Designing a minibinder against a viral thiol oxidase

The surface the binder covers is a stretch of helices and adjoining loops on a thiol oxidase from a viral metagenome, with aromatic and aliphatic side chains lying among polar and charged ones. The binder has 75 residues and meets it mainly through two helices. All structures and outcomes here come from computation, and none is measured.

Target sequence: MSPSQWGPPTWIFIHTLVAKIKDDQFPAIGQQVISHIIQICMFLPCPECSIHAKQFWTNVNTKNIQSKQDLINLIFVFHNSINKRRGVRPFKYVDLQYYDTLNLIETFNNFARNFNTNGNMKLLTESFHRGRLLQTLRVWLMSNLSKFNL

Starting binder: NEEYEKLIKEVIDYAEDFAARIGFPGVTFIVDRENKTVTLRTADGDEDTESVGLYDDIDEEIINAILADAFDLRN

Computed backbone of the complex, before any changes:
Amino acid sequence: MSPSQWGPPTWIFIHTLVAKIKDDQFPAIGQQVISHIIQICMFLPCPECSIHAKQFWTNVNTKNIQSKQDLINLIFVFHNSINKRRGVRPFKYVDLQYYDTLNLIETFNNFARNFNTNGNMKLLTESFHRGRLLQTLRVWLMSNLSKFNL
Amino acid sequence: NEEYEKLIKEVIDYAEDFAARIGFPGVTFIVDRENKTVTLRTADGDEDTESVGLYDDIDEEIINAILADAFDLRN
Repeated sequence: MSPSQWGPPTWIFIHTLVAKIKDDQFPAIGQQVISHIIQICMFLPCPECSIHAKQFWTNVNTKNIQSKQDLINLIFVFHNSINKRRGVRPFKYVDLQYYDTLNLIETFNNFARNFNTNGNMKLLTESFHRGRLLQTLRVWLMSNLSKFNL
Repeated sequence: NEEYEKLIKEVIDYAEDFAARIGFPGVTFIVDRENKTVTLRTADGDEDTESVGLYDDIDEEIINAILADAFDLRN
């Protein structure tokens, strides 16, 4: 599975997840959202891609993210750090408005469909971890839907 | 005008505070409106300059440049 197939759905879900957090719910769920995003990055369908994402999250102090807007900005910076490493055109800040228009459940389903694919069946251990990650994330998301604007 | 300069200062103040809070203290940002550039300067004195916006929304382009560059010099 090439990054062009799983990458865009993954970014769309991550940005939409953050954008849909209700402002008054960020204290309750914000750190959990960060934790799930980091877990997605640990098990990307490309081990080399996971290395770059790990480097970013190792260098960032996430404990000081205190608002939804801070988290939106952190993910924007993260996305562009990856784009720069890949030599891809920078993601523009104005494009963040797009995620406000999406449906969170639809973006999750599209992400999940593309995240755990047969492209990595030769790496059975990683495929198992991605499956468990998706199940855990799905249960968590459904349990916390009231904290998001769908 | 003074209102525009105040807004740019508020954006820079936020960006410098944000960078410090996420682990990059001492980062400063320098805006050159005539050339439409933003320069990130690290505590060690390294600089990286990026061209920003050719359009009316320079505030958003400045935010883009400041936040996108916050981590380029730290990896």

Every change is made to the binder, and each variant is compared with the baseline, the best design up to that point.

Variant 1. Given Arg21Asn/Glu60Ile, predicted binding drops. In the baseline, Arg21 on helix 1 forms a salt bridge with target Asp70 and hydrogen bonds with target Asn64, while Glu60 on helix 2 only grazes target Tyr93 and Val94. The variant cannot be placed reliably. A short, neutral asparagine cannot keep the salt bridge, a plausible cost, though the two changes are not separated.

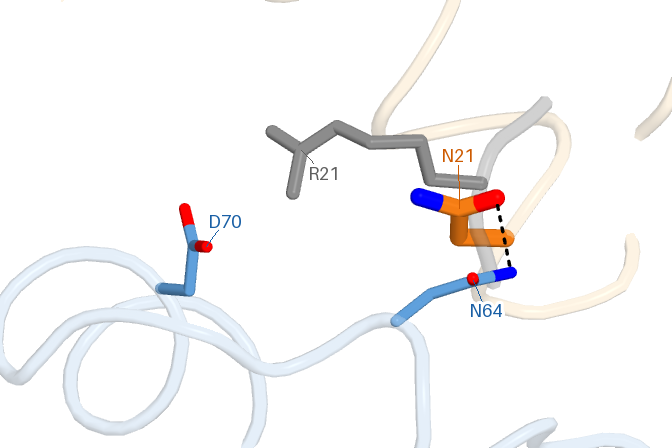
Arg21Asn beside target Asn64 and Asp70, with the old side chain in gray, the new one in orange and target residues in blue. The close-ups each come from a single predicted structure, whose polar contacts are dashed; only those that persist from model to model count as bonds in the text.

Variant 2. The change is Arg21Tyr/Phe71Trp, and the predicted outcome is a steep decline. Phe71 on helix 2 normally rests against target Phe56, Val60 and Val77. Tryptophan may be too bulky there, and tyrosine gives up the charge of Arg21, but with no dependable model of the complex both explanations are tentative.

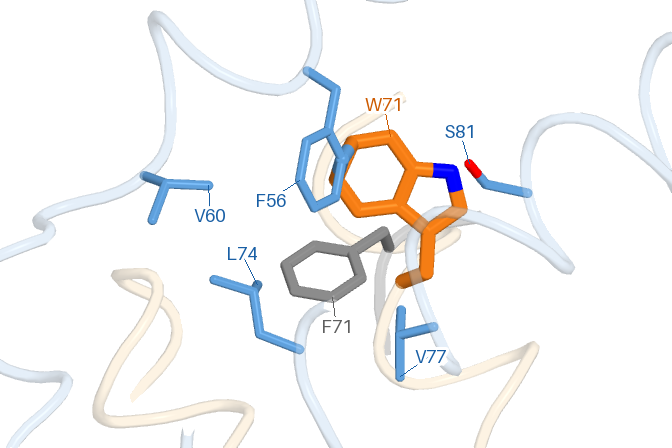
Phe71Trp with target Phe56, Val60, Leu74, Val77 and Ser81.

Variant 3. Tyr14Arg/Phe18Tyr sharply reduces predicted binding. On helix 1, Tyr14 hydrogen bonds to target Asp70 and Asn73, and Phe18 lies against both of them and Leu74. The variant's position is uncertain. Replacing one ring with a flexible cation and adding a hydroxyl to the other may disturb a close fit.

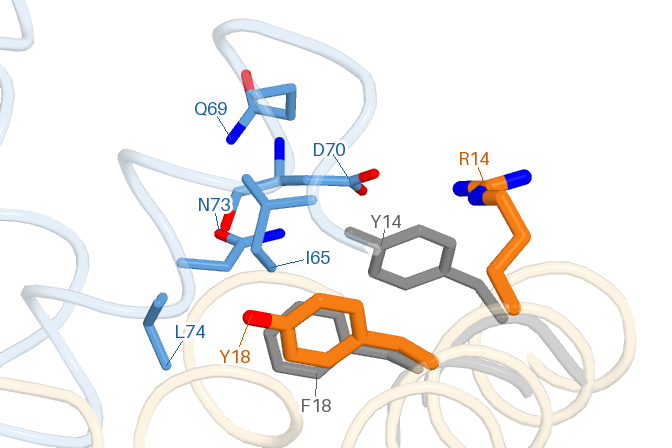
Tyr14Arg/Phe18Tyr laid onto the earlier pose, near target Asp70, Asn73 and Leu74.

Variant 4. In predicted binding, Ile22Lys/Asp72Glu is a long step backward from the baseline. Ile22 makes a backbone-to-backbone hydrogen bond with target Asn61, and Asp72 a salt bridge with target Lys84. No trustworthy arrangement emerges for the variant. Both interactions could in principle survive these changes, so the old contacts do not explain the loss.

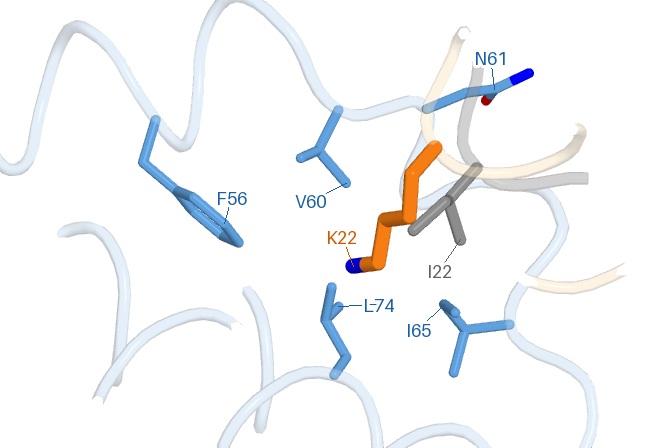
Ile22Lys laid onto the earlier pose, among target Phe56, Val60, Asn61, Ile65 and Leu74.

Variant 5. With Ala65Asn/Ile66Ser, predicted binding rises. Neither helix 2 position had a lasting contact. Asn65 now reaches target Phe76, while Ser66 still makes none. Binder Arg21 also settles against target Asn64, and Glu61 against target Tyr93, although binder Asn64 loses its hydrogen bond to the Tyr93 backbone and Leu67 leaves target Phe76. The longer side chain at 65 may help, but the credit belongs to the pair, which enters the baseline.

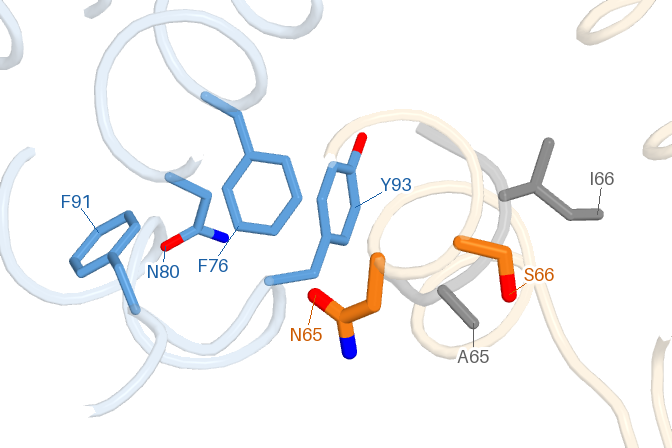
Ala65Asn/Ile66Ser near target Phe76, Asn80, Phe91 and Tyr93.

Variant 6. Arg21Lys/Glu61Lys is tried, and the predicted result is a decline. Glu61 had lain against target Tyr93 and Val94, and the variant has no well-defined placement. Lysine at 21 keeps the charge but offers fewer hydrogen-bonding options than arginine, while lysine at 61 brings a positive charge near target Lys92. Either could be responsible.

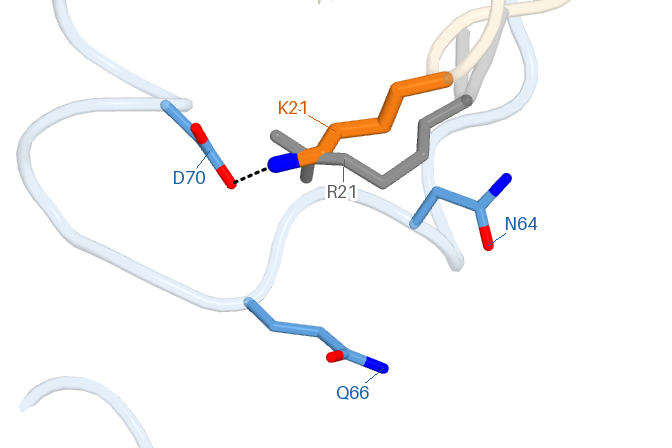
Arg21Lys with target Asn64, Gln66 and Asp70.

Variant 7. Asp69Asn greatly boosts predicted binding. Asp69 on helix 2 had a salt bridge with target Lys84, whereas Asn69 only brushes that lysine, so the contacts alone do not explain the gain. One possibility is that removing a charge eases repulsion among the binder's acids, which include nearby Asp72. The change is carried forward.

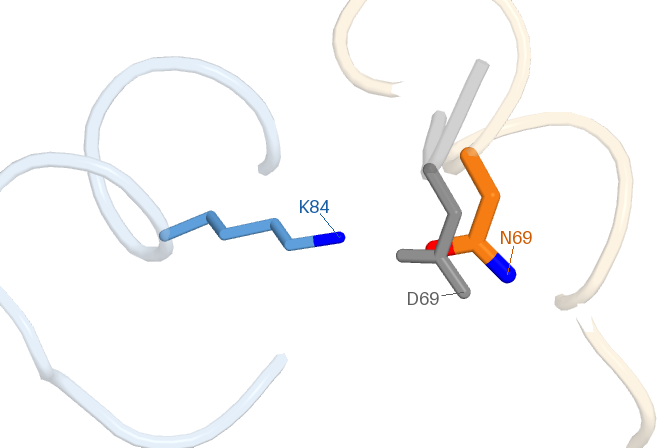
Asp69Asn beside target Lys84.

Variant 8. In predicted binding, Asn64Leu/Asp72Ala is an improvement over the baseline. Binder Asn64 touched only target Tyr93, while leucine spans Asn73, Phe76, Val77 and Tyr93, a largely nonpolar patch that should suit it. Ala72 keeps the contacts of Asp72 with target Ser81 and Lys84 and adds a backbone hydrogen bond to Arg85. Binder Asn65 gains a hydrogen bond to target Asn80, and Glu61 exchanges its hold on target Val94 for a bond to the Tyr93 backbone. Both changes are kept.

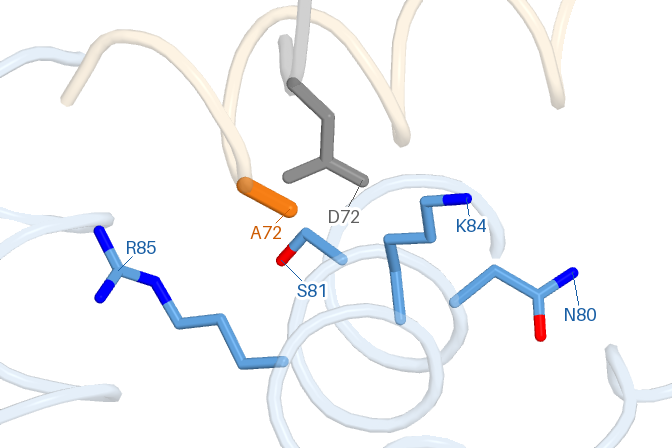
Asp72Ala with target Asn80, Ser81, Lys84 and Arg85.

Variant 9. Given Phe24Tyr/Glu61Asp, predicted binding rises. Loop position 24 has no persistent contact with either ring. Asp61 retains the contacts of Glu61 with target Lys92 and Tyr93, including the backbone hydrogen bond, and adds a salt bridge to Lys92. The shorter acid may position its charge better, though it is not tested alone. Some contact with target Val77 and Phe76 is lost, but the pair joins the baseline.

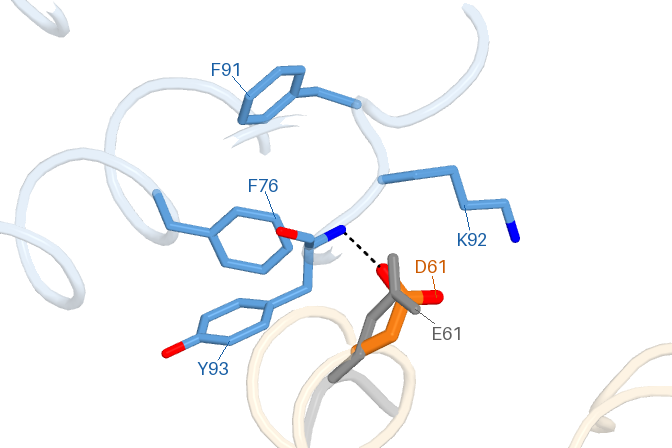
Glu61Asp with target Phe76, Phe91, Lys92 and Tyr93.

Variant 10. The change is Glu60Leu/Asn65Leu, and the predicted outcome is a large decline. The binder adopts a different pose. Position 60 loses target Tyr93, and Leu65 trades the hydrogen bond with target Asn80 for contact with Asn73, Phe76 and Tyr93. That is the patch binder Leu64 occupies in the baseline, suggesting that a second leucine encourages a less favorable seating.

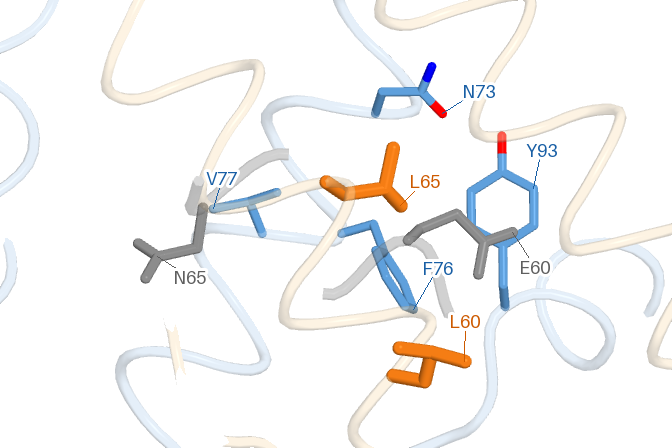
Glu60Leu/Asn65Leu with target Asn73, Phe76, Val77 and Tyr93, the old binder laid onto the new pose.

Variant 11. Gly23Ser/Asn75Thr strongly reduces predicted binding. Both are loop positions with only glancing contacts, Gly23 with target Asn59 and Asn61, and Asn75 with target Gln55 and Arg85. These disappear as the pose shifts, and so do the bond from Ala72 to target Arg85 and the close fit of Arg21 against target Asn64. Glycine may permit a turn that serine strains.

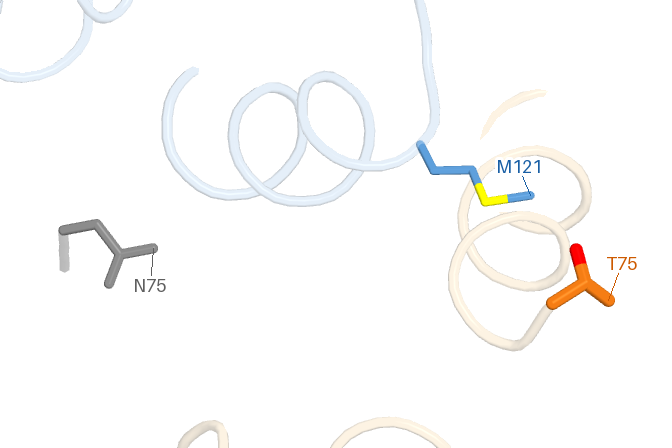
Asn75Thr with target Met121, the old binder laid onto the new pose.

Variant 12. In predicted binding, Leu67Phe/Phe71Leu is about level with the baseline. Leu71 keeps target Phe56 but lets go of Val60 and Val77. Phe67 now leans on Val77, which Leu67 hardly reached, while binder Ile22 picks up Val60 and Leu64 picks up Val77. The nonpolar coverage seems to be redistributed with little net effect, and the baseline stands.

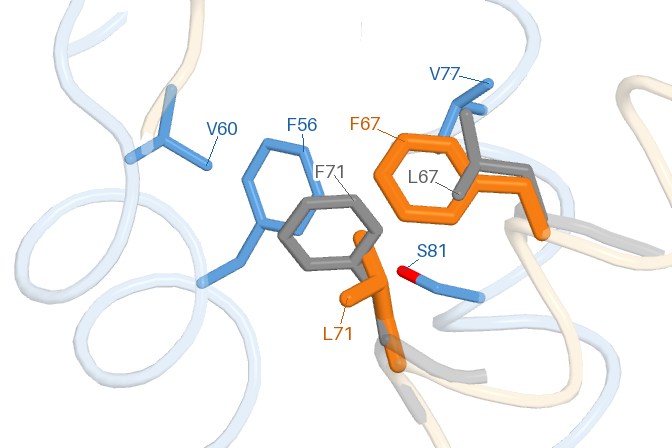
Leu67Phe/Phe71Leu with target Phe56, Val60, Val77 and Ser81.

Variant 13. With Asp61Tyr/Asn65Gly, predicted binding drops steeply. Tyr61 only skims target Lys92, losing the salt bridge and the hydrogen bond to the Tyr93 backbone. Gly65 has no side chain to offer target Asn80 and may also loosen helix 2. Both polar anchors go together, so their shares are unknown.

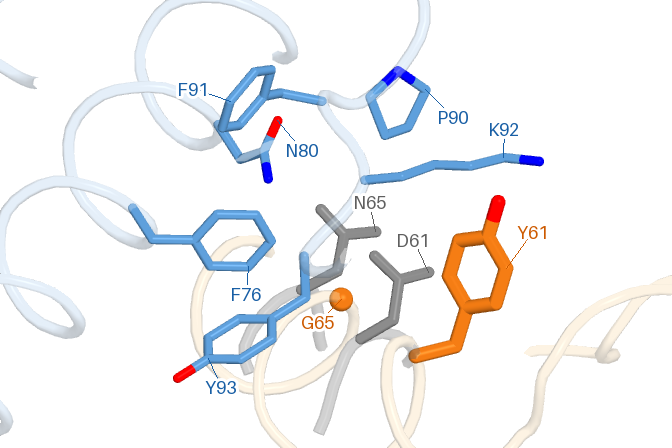
Asp61Tyr/Asn65Gly near target Phe76, Asn80, Lys92 and Tyr93.

Variant 14. Phe18Glu/Asn65Ser is tried, and the predicted result is a large decline. The complex cannot be modelled with confidence. Glutamate would remove the ring covering target Leu74 and put a negative charge beside target Asp70, and serine may be too short to reach target Asn80.

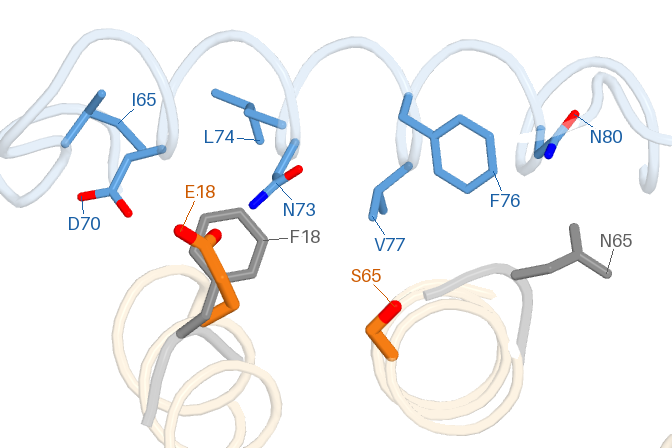
Phe18Glu/Asn65Ser laid onto the earlier pose, near target Asp70, Leu74, Phe76 and Asn80.

Variant 15. Leu64Asp greatly reduces predicted binding. Aspartate still meets target Phe76 and Tyr93 but loses Asn73, and the salt bridge between binder Asp61 and target Lys92 breaks. Burying a carboxylate against aromatic rings is probably costly, because it sheds water without gaining a charged partner.

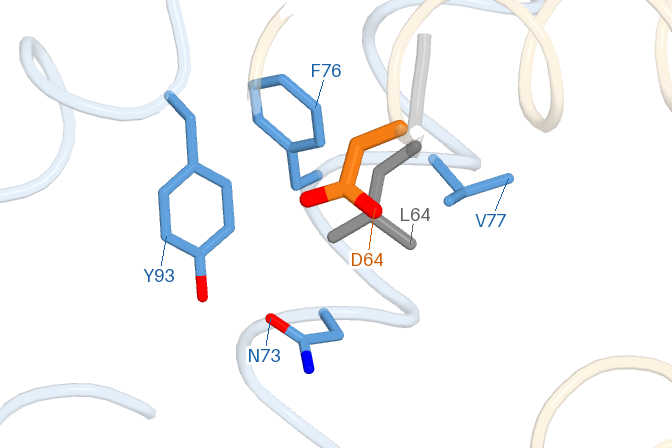
Leu64Asp with target Asn73, Phe76, Val77 and Tyr93.

Variant 16. In predicted binding, Arg21Gln/Asp61Gln falls far behind the baseline. Gln21 keeps only its backbone hydrogen bond to target Asn64, losing Gln66 and the salt bridge to Asp70. Gln61 preserves everything Asp61 did except the salt bridge to target Lys92. With a charge pair gone from each helix, neutral amides appear to be poor substitutes for at least one of them.

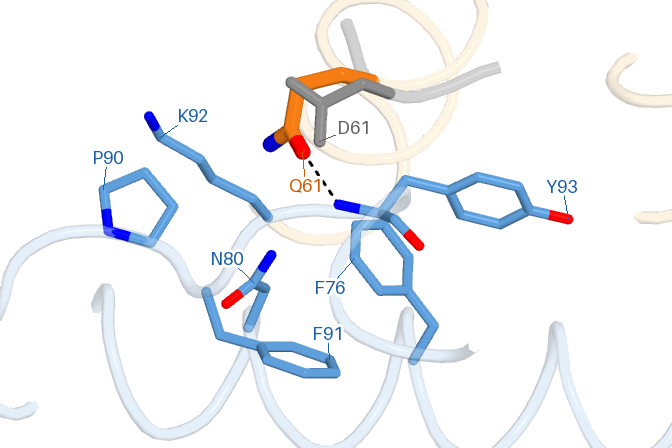
Asp61Gln near target Phe76, Phe91, Lys92 and Tyr93.

Variant 17. Given Asn65Ala/Ala72Val, predicted binding drops. Ala65 touches target Phe76 but cannot hydrogen bond to Asn80. Val72 stays against target Ser81 and Lys84 yet loses the backbone bond to Arg85, perhaps because its branched side chain holds the helix away. Binder Asp48 gains a salt bridge to target Lys84, while Asp61 loses its own to Lys92.

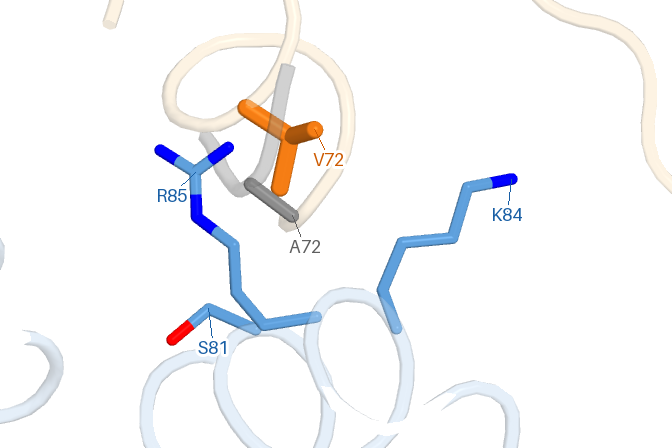
Ala72Val with target Ser81, Lys84 and Arg85.

Variant 18. The change is Arg21His, and the predicted outcome is a decline. Histidine remains against target Asn64 and keeps its own backbone hydrogen bond there, but loses the bond to that residue's backbone, the contact with Gln66 and the salt bridge with Asp70. This single change suggests that the reach and charge of arginine matter, consistent with the earlier paired changes at 21.

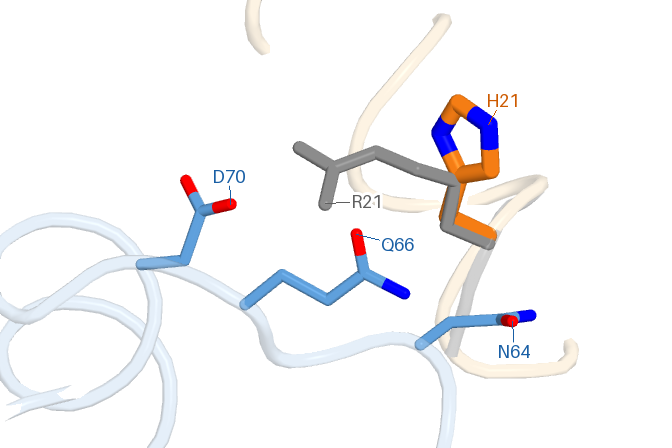
Arg21His with target Asn64, Gln66 and Asp70.

Variant 19. Leu64Ala sharply reduces predicted binding. Alanine retains only target Phe76, giving up Asn73 and Tyr93, and binder Ala68 leaves target Ser81. Taken with Leu64Asp, this implies that the site needs a side chain both nonpolar and large enough to fill it.

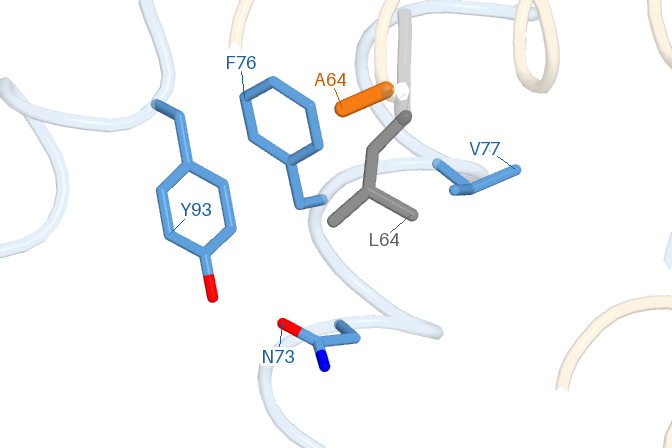
Leu64Ala with target Asn73, Phe76, Val77 and Tyr93.

The best design overall is variant 9, carrying Phe24Tyr/Glu61Asp/Asn64Leu/Ala65Asn/Ile66Ser/Asp69Asn/Asp72Ala. It is predicted to bind far better than the starting binder, and its interface is modelled with confidence.

Final binder: NEEYEKLIKEVIDYAEDFAARIGYPGVTFIVDRENKTVTLRTADGDEDTESVGLYDDIDEDIILNSLANAFALRN

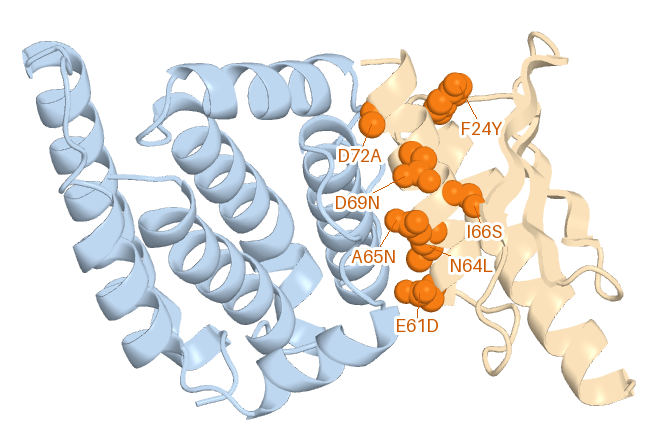
The whole final complex, with the target in pale blue, the binder in pale orange and the side chains that differ from the start as orange spheres.

The predictions favor a nonpolar center on helix 2. Binder position 64 is best served by leucine against target Phe76 and Tyr93, and poorly by alanine or aspartate. Phe71 covers target Phe56, Val60 and Val77, though leucine is tolerated when paired with Phe67. Around this center the favored residues are Asp61 for target Lys92 and the Tyr93 backbone, Asn65 for target Asn80, a neutral Asn69 beside target Lys84, and a small Ala72 near target Ser81 and Arg85. Of these, only Asn69 is tested alone.

On helix 1, the predictions favor Arg21 for target Asp70 and Asn64, with Tyr14 and Phe18 over target Asp70, Asn73 and Leu74, and Ile22 beside target Asn61. They argue against replacing that arginine, against a second leucine at 65 together with one at 60, and against altering loop residues Gly23 and Asn75 together. They also caution against assuming that every salt bridge helps, since the design improves when Asp69 gives up its bridge to target Lys84.